Shaping a minibinder for a bacterial antibiotic biosynthesis monooxygenase

The surface that this binder covers on its target, a bacterial antibiotic biosynthesis monooxygenase, has three parts: a beta strand available for backbone pairing, a loop that leads into it carrying an arginine, and a neighboring helical patch with several hydrophobic side chains. The 93-residue minibinder lays its third strand along the target strand and rests its first helix on the patch.

Target sequence: MILVTGSAAVKPEHIEQAVALSLEHVRRSRTEPGCISHAVHRDVEDANRLVFVEQWADGAALKTHFMVPESRAFVGALGALCSARPELAVYEAQLLKL

Starting binder: GRVYLFEGRMVTRKNPETGEIEVTVKMVETDRPGNVSPFTAVSPDKKLAKDLAKAYIEYVAAPVASNVTVEFDGEDDDDADDEEQTFRVVARN

Folding the sequences together gives this model.
């Protein structure tokens, strides 16, 4: 399983547009083969920071997601609304059964 | 023609305590101030982490230009636990 975290520092004047774009993106991404989950969150300590949490079945599913034209368009559109380029971290992970 | 959009470094390190491979990408746009945000992939599988990092480079560069390729200065060393590789992101116009 692939765990992805993302962080976007959005310019204050663009936060509502960034939220709308992000919701469209995560909802479309959930329809992709191998998407286990994809969600966007607002940081309760920074109203202009969006956090993405994603789970993908494997690396091939995530690579395919990176190649989807709508996903690529989203990266550019979101980046234009941010004060810095969004950050992304990717982990190969498994659910611990304790 | 070819246009150089970004230049960067991909750094691979093995964590000796966990056995996990960490691949970090840092890159900058060639003609603009500011950095692209760093990318990190962590996996016990070095090939997977490196492949995801390379796909990330293409993903971030795709909105800037069409026909983007990533050119590394040298070959992968599949036997090394640690590597530092420089690269350029190139578009055709």
């Amino acid at each position: 399983m692939i765990l992805v975290t993302g962080s976007a520092a959005v310019k204050p004047e663009h936060i509502e547009q960034a939220v709308a774009l992000s919701l469209e993106h995560v909802r479309r991404s959930r329809t992709e083969p191998g998407c286990i989950s994809h969600a966007v969150h607002r940081d309760v300590e920074d109203a202009n920071r969006l956090v993405f949490v994603e789970q993908w079945a494997d690396g091939a599913a995530l690579k395919t997601h990176f190649m989807v034209p709508e996903s690529r368009a989203f990266v550019g559109a979101l980046g234009a609304l941010c004060s810095a380029r969004p950050e992304l971290a990717v982990y190969e992970a498994q659910l611990l059964k304790l | 023609g070819r246009v150089y959009l970004f230049e960067g470094r991909m750094v691979t390190r093995k964590n000796p305590e966990t056995g996990e491979i960490e691949v970090t990408v840092k890159m900058v746009e060639t003609d603009r101030p500011g950095n692209v945000s760093p990318f990190t992939a962590v996996s016990p599988d070095k090939k997977l982490a490196k492949d995801l990092a390379k796909a990330y480079i293409e993903y971030v560069a795709a909105p800037v230009a069409s026909n983007v390729t990533v050119e590394f200065d040298g070959e992968d060393d599949d036997d090394a636990d640690d590597e530092e590789q420089t690269f350029r992101v190139v578009a055709r116009n």

All structures and binding effects here are computed, and none has been tested in an experiment. Each variant is made from, and compared with, the working design, meaning the best one so far. Residues belong to the binder unless marked as the target's.

What does A41V do at a strand position where alanine only grazes target V90? It is predicted to diminish binding, so A41 stays. Valine finds no steady partner, and S37 loses its hydrogen bond to the backbone of target R85. The added bulk may disturb how the strand sits.

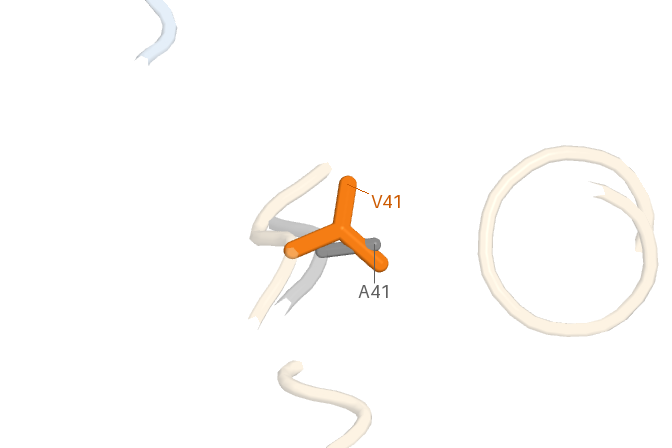
A41V, with the old binder overlaid on the new pose, shows the old side chain in gray and the new in orange, while target residues, blue in other close-ups, are too distant to draw. These views use one predicted model apiece and draw its polar contacts as dashes; some don't hold up in repeat predictions, and the text doesn't count them.

How does N35D fare, given that this loop asparagine lightly brushes target R85? A large boost in binding is predicted, and the mutation enters the working design. Aspartate settles against target R85, P38 gains a backbone hydrogen bond with target L88, and L52 reaches target K63, although V36 and S37 lose contacts. A negative charge beside the positive arginine is the likely benefit.

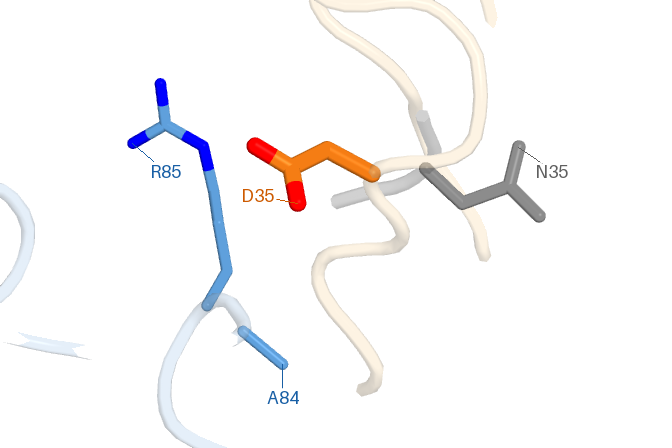
N35D is shown with target A84 and R85.

What about P38L/Y59R, where proline lies against target E87 and tyrosine meets target F66, S71, R72 and V75? The pair is predicted to diminish binding and is set aside. Leucine keeps proline's contacts, while arginine hydrogen bonds to target S71 but loses target R72. Replacing a ring with a positive charge near that arginine may be unfavorable, though neither mutation is tested alone.

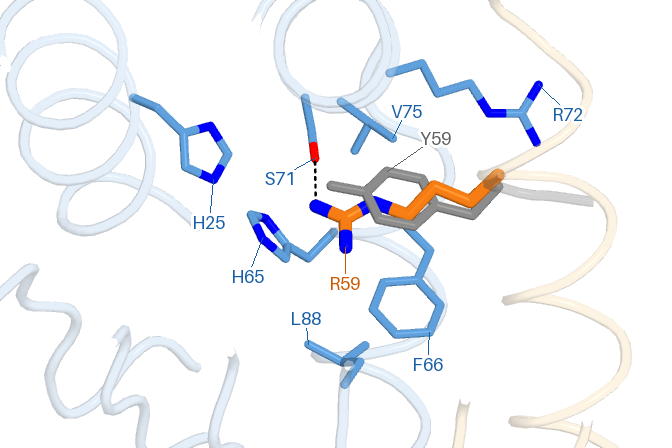
Y59R appears among target H25, H65, F66, S71, R72, V75 and L88.

What follows from V42N/S43K, when V42 pairs its backbone with target V90 and E92 and touches target Y91, and S43 hydrogen bonds to target E92? Predicted binding diminishes sharply, and the variant is dropped. The binder cannot be placed reliably, so there are no new contacts to read. Either mutation could unsettle this end of the paired strand.

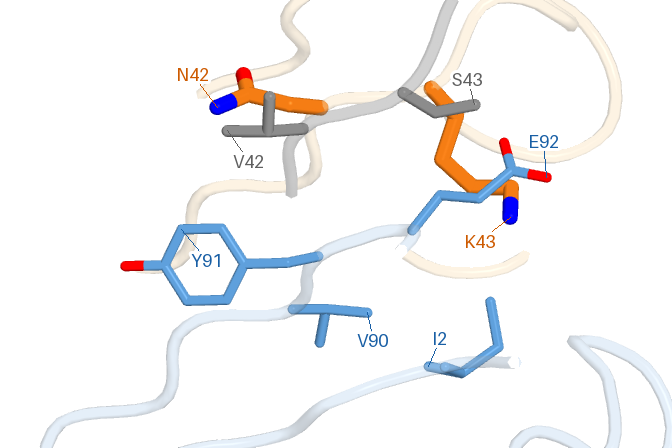
V42N/S43K is drawn with target I2, V90, Y91 and E92.

Does D51S matter, at a helix aspartate that hardly reaches target K63? Binding is predicted to stay about the same, and D51 remains. Serine hydrogen bonds to that lysine and D35 forms a salt bridge with target R85, while Y59 loses its hydrogen bond to the backbone of target S71. The gains and losses may cancel.

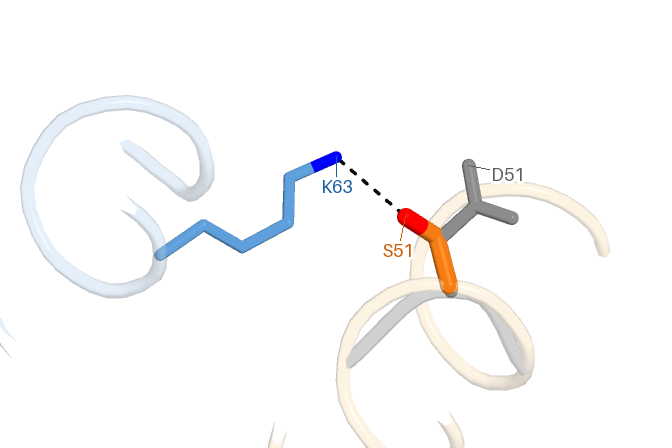
D51S is shown beside target K63.

How does T40Q/S43K compare, altering a threonine whose backbone pairs with target L88 and V90 and the serine that bonds to target E92? It is predicted to diminish binding greatly and is not kept. No dependable bound arrangement emerges. Both variants containing S43K behave this way, which casts suspicion on the lysine without clearing its companions.

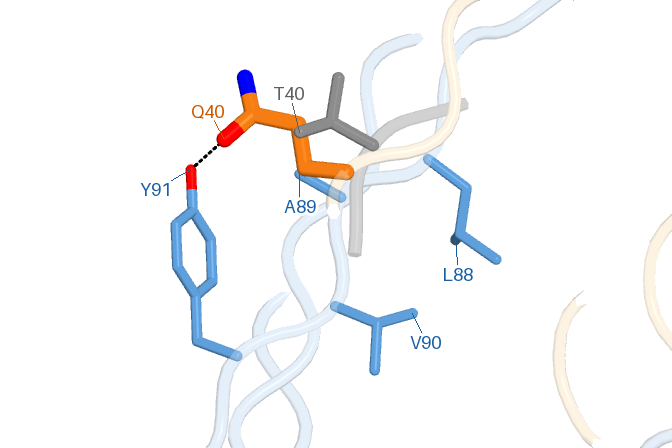
T40Q appears with target L88, A89, V90 and Y91.

What happens with E29F/A41M, where E29 on the second strand forms a salt bridge with target R85 and A41 skims target V90? Modelled binding is greatly diminished, so both original residues stay. Phenylalanine leans on target R85 and methionine on target V90, but P38 loses its contact with target E87 and its backbone bond to target L88. Lost charge pairing, crowding at position 41, or both could be responsible.

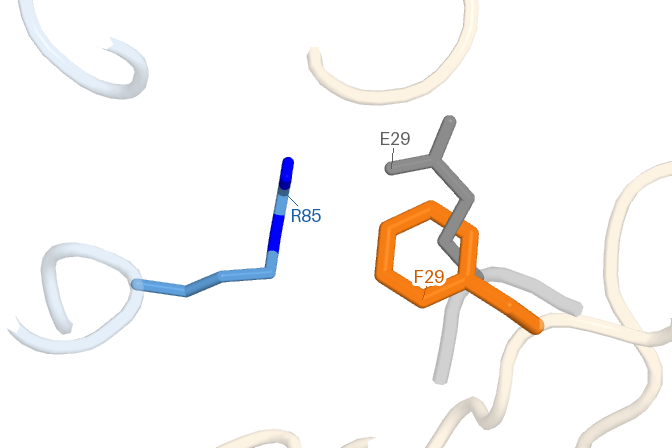
E29F is drawn next to target R85.

What comes of P44R/P63G, which replaces a loop proline resting on target E92 and a helix proline resting on target V75 and G76? The pair is predicted to boost binding and joins the working design. Both new residues touch the target only faintly, while R32 gains hydrogen bonds to the backbone of target G79 and C82, and Y59 loses its bond to target S71. Removing rigid prolines may let the binder settle differently, but the credit cannot be divided between them.

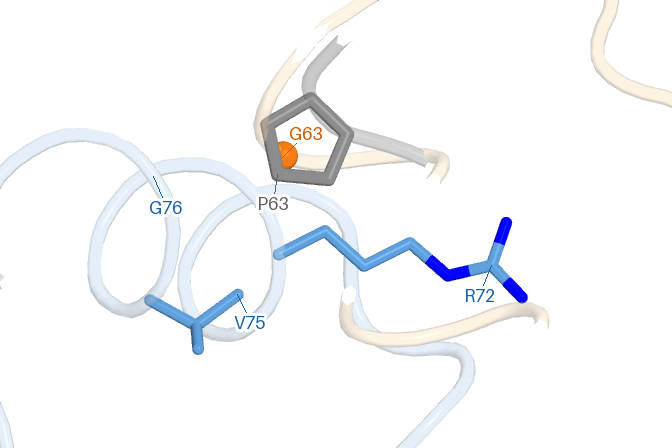
P63G is shown with target R72, V75 and G76.

How does P38M affect a strand position that touches target E87 and pairs with target L88? Predicted binding is essentially unchanged, and proline stays. Methionine preserves both interactions and D35 touches target R85. R32 loses its hydrogen bonds to the target backbone, which suggests that they are dispensable.

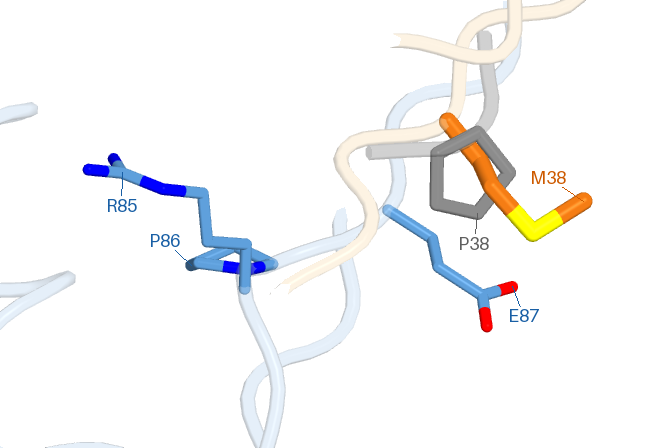
P38M appears alongside target R85, P86 and E87.

What is the effect of E29N/R32P, given E29's salt bridge with target R85, and R32's place near that like charge while bonding to target G79 and C82? The prediction is diminished binding, and the pair is left behind. Neither new residue holds a steady target contact, and P38 moves from target E87 to target R85. The missing negative charge or a loop constrained by proline might account for the decline.

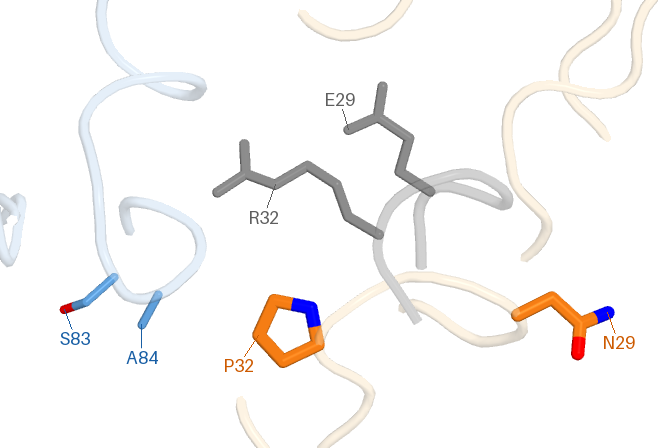
E29N/R32P is shown with target S83 and A84, the old binder overlaid on the new pose.

Where does A41Y/Y59L lead, with alanine just reaching target V90 and tyrosine nestled among target F66, S71, R72 and V75? Binding is expected to diminish, so the working design stands. The binder shifts, Y41 meets target I2, and L59 keeps tyrosine's partners except target S71. Bulk at position 41 and the loss of the ring at 59 are both plausible causes.

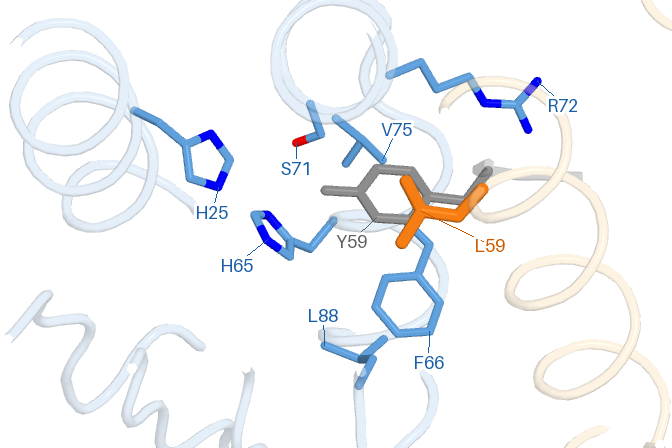
Y59L is drawn among target H25, H65, F66, S71, R72, V75 and L88.

What does P38Y/D51F do, changing the proline beside target E87 and L88 and the aspartate at the fringe of target K63? It is predicted to diminish binding steeply and is discarded. Tyrosine retains proline's interactions, while phenylalanine lies against target K63 and L52 loses its hold on that lysine. Two large rings may be hard to accommodate, but the contacts do not explain so large a drop.

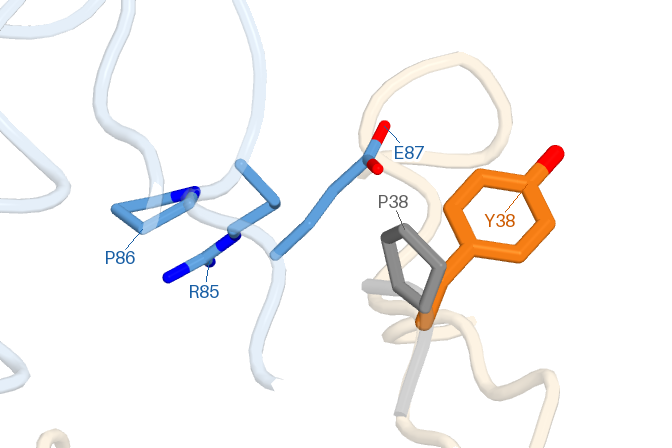
P38Y is shown with target R85, P86 and E87.

How does G63Q turn out, where glycine makes only glancing contact with target R72, V75 and G76? Computed binding diminishes greatly, and glycine is retained. Glutamine presses on target V75 and G76, but P38 loses its backbone bond to target L88 and R32 its bonds to the target backbone. Filling this space may push the binder out of place elsewhere, consistent with the earlier gain when proline was removed here as part of a pair.

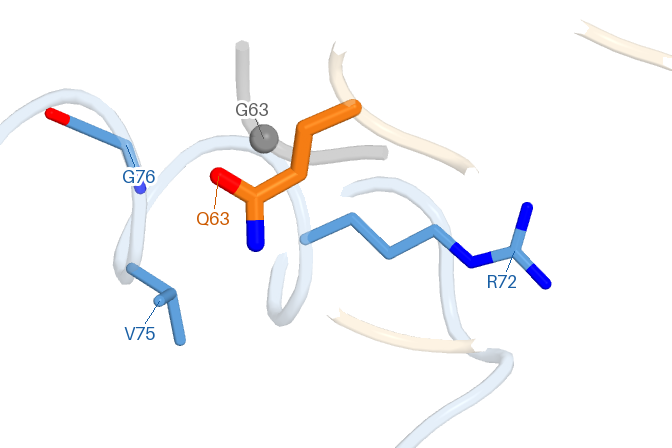
G63Q appears with target R72, V75 and G76.

What about L52Y/Y59F in the helix, where leucine touches target G59, L62 and K63 and tyrosine touches target F66, S71, R72 and V75? The pair is predicted to diminish binding severely and is not carried forward. The binder's position becomes too uncertain to describe contacts. Tyrosine may be too large for leucine's site, though this variant alone cannot separate the mutations.

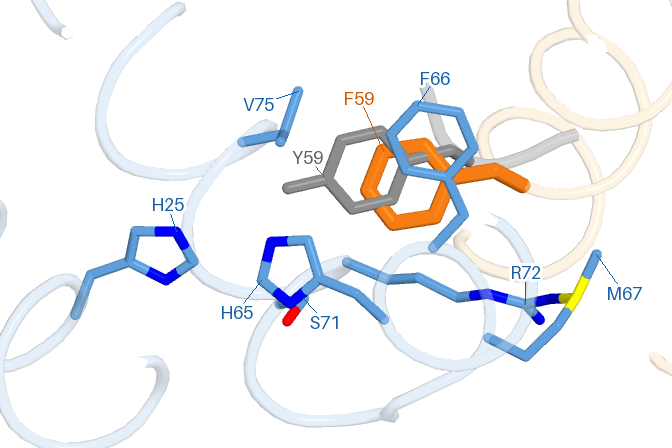
Y59F is drawn with target H25, H65, F66, M67, S71, R72 and V75.

What results from A55L, at a helix alanine in light contact with target K63 and F66? Predicted binding is much diminished, so alanine stays. Leucine engages both residues and D51 gains a salt bridge with target K63, yet R32 and S43 lose contacts. The larger side chain may act as a wedge, adding local contact at the expense of overall fit.

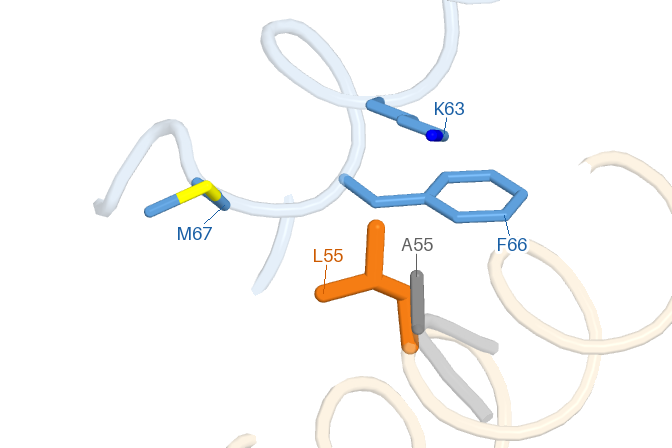
A55L is shown against target K63, F66 and M67.

How does S37T play out, where the strand serine rests against target R85? It is predicted to boost binding and becomes part of the working design. Threonine keeps that contact and adds a hydrogen bond to the arginine, while D35 touches target R85 and Y56 reaches target F66. The E29 salt bridge and R32 hydrogen bonds disappear. Threonine's branched side chain suits strands and may hold its hydroxyl in a useful position.

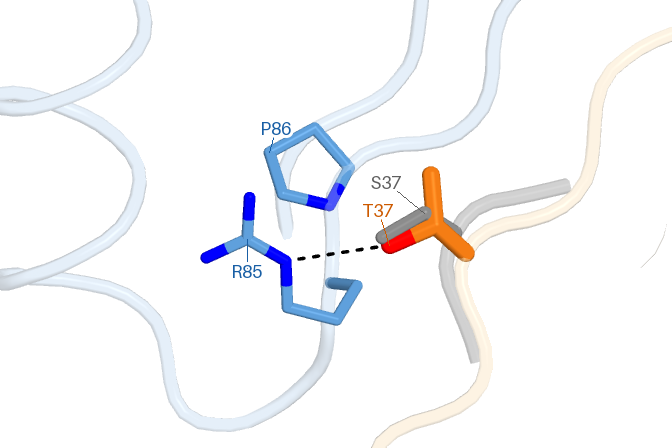
S37T appears beside target R85 and P86.

What does P38I change, now that proline contacts just target E87? Binding is predicted to diminish, and P38 remains. Isoleucine keeps that contact, adds a backbone bond to target L88 and restores the E29 salt bridge, but target R85 loses its contact with D35 and its hydrogen bond with T37. Since unbranched methionine was tolerated earlier, branching beside T37 may be the difficulty.

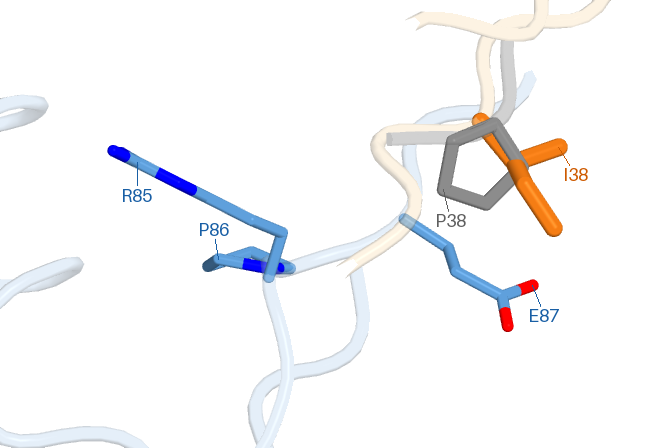
P38I is drawn with target R85, P86 and E87.

How does Y56I fare, replacing a helix tyrosine that spans target F66 and L88? The expected result is diminished binding, so tyrosine is kept. Isoleucine touches both residues and also target V90, but F39 loses target V90, L52 loses target L62, and T37 loses its hydrogen bond. The ring's shape probably supports the neighboring contacts better.

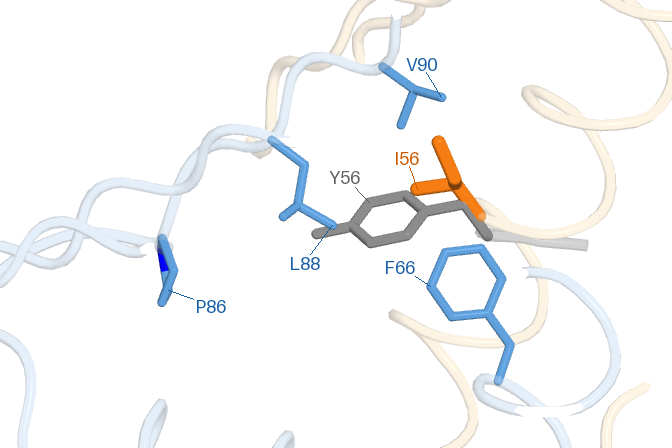
Y56I is shown with target F66, P86, L88 and V90.

What does Y59F do alone, at the tyrosine surrounded by target F66, S71, R72 and V75? Predicted binding holds about level, and Y59 stays. Phenylalanine meets the same residues, suggesting that the hydroxyl adds little. This also points to L52Y as the likelier problem in L52Y/Y59F, although that pair was made before S37T.

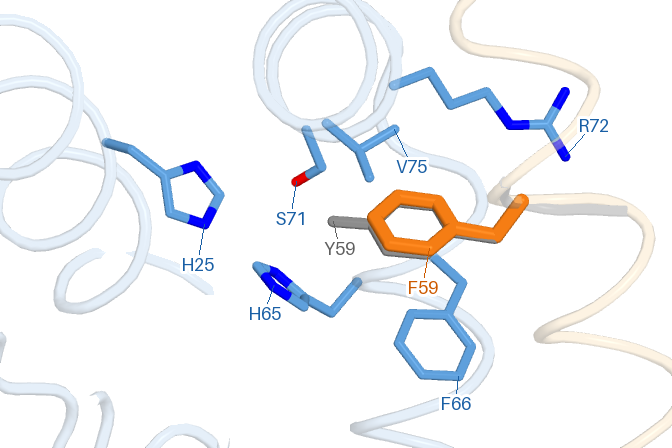
Y59F appears among target H25, H65, F66, S71, R72 and V75.

The best design overall carries N35D/S37T/P44R/P63G. Together these mutations are predicted to boost binding greatly over the start, and the interface is modelled with confidence.

Final binder: GRVYLFEGRMVTRKNPETGEIEVTVKMVETDRPGDVTPFTAVSRDKKLAKDLAKAYIEYVAAGVASNVTVEFDGEDDDDADDEEQTFRVVARN

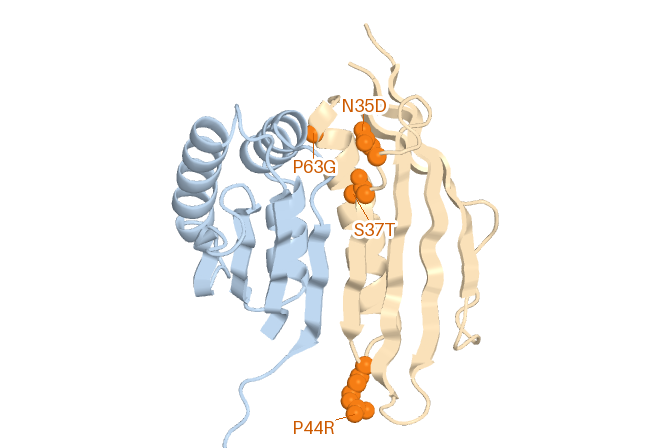
The final complex shows the target in pale blue and the binder in pale orange, with side chains that differ from the start as orange spheres.

The predictions favor a binder that pairs with the target's strand, using the backbones of T40 and V42 to bond with target L88, V90 and E92. Hydrophobic F39 covers target L88 and V90, and small, polar S43 bonds to target E92. Around target R85, they favor a negative charge at position 35 and threonine at 37. Proline suits position 38, where methionine is tolerated in an earlier design but isoleucine is disfavored.

Against the helical patch, the predictions favor leucine at 52, tyrosine at 56 and an aromatic ring at 59, with or without its hydroxyl, while A62 rests on target R72. Small residues do best at 41, 55 and 63, so avoid enlarging them merely to gain contact. Lysine at 43 and tyrosine at 52 also look risky, although that evidence comes only from paired mutations. On this surface, a new local contact is worth judging by what happens to the rest of the interface.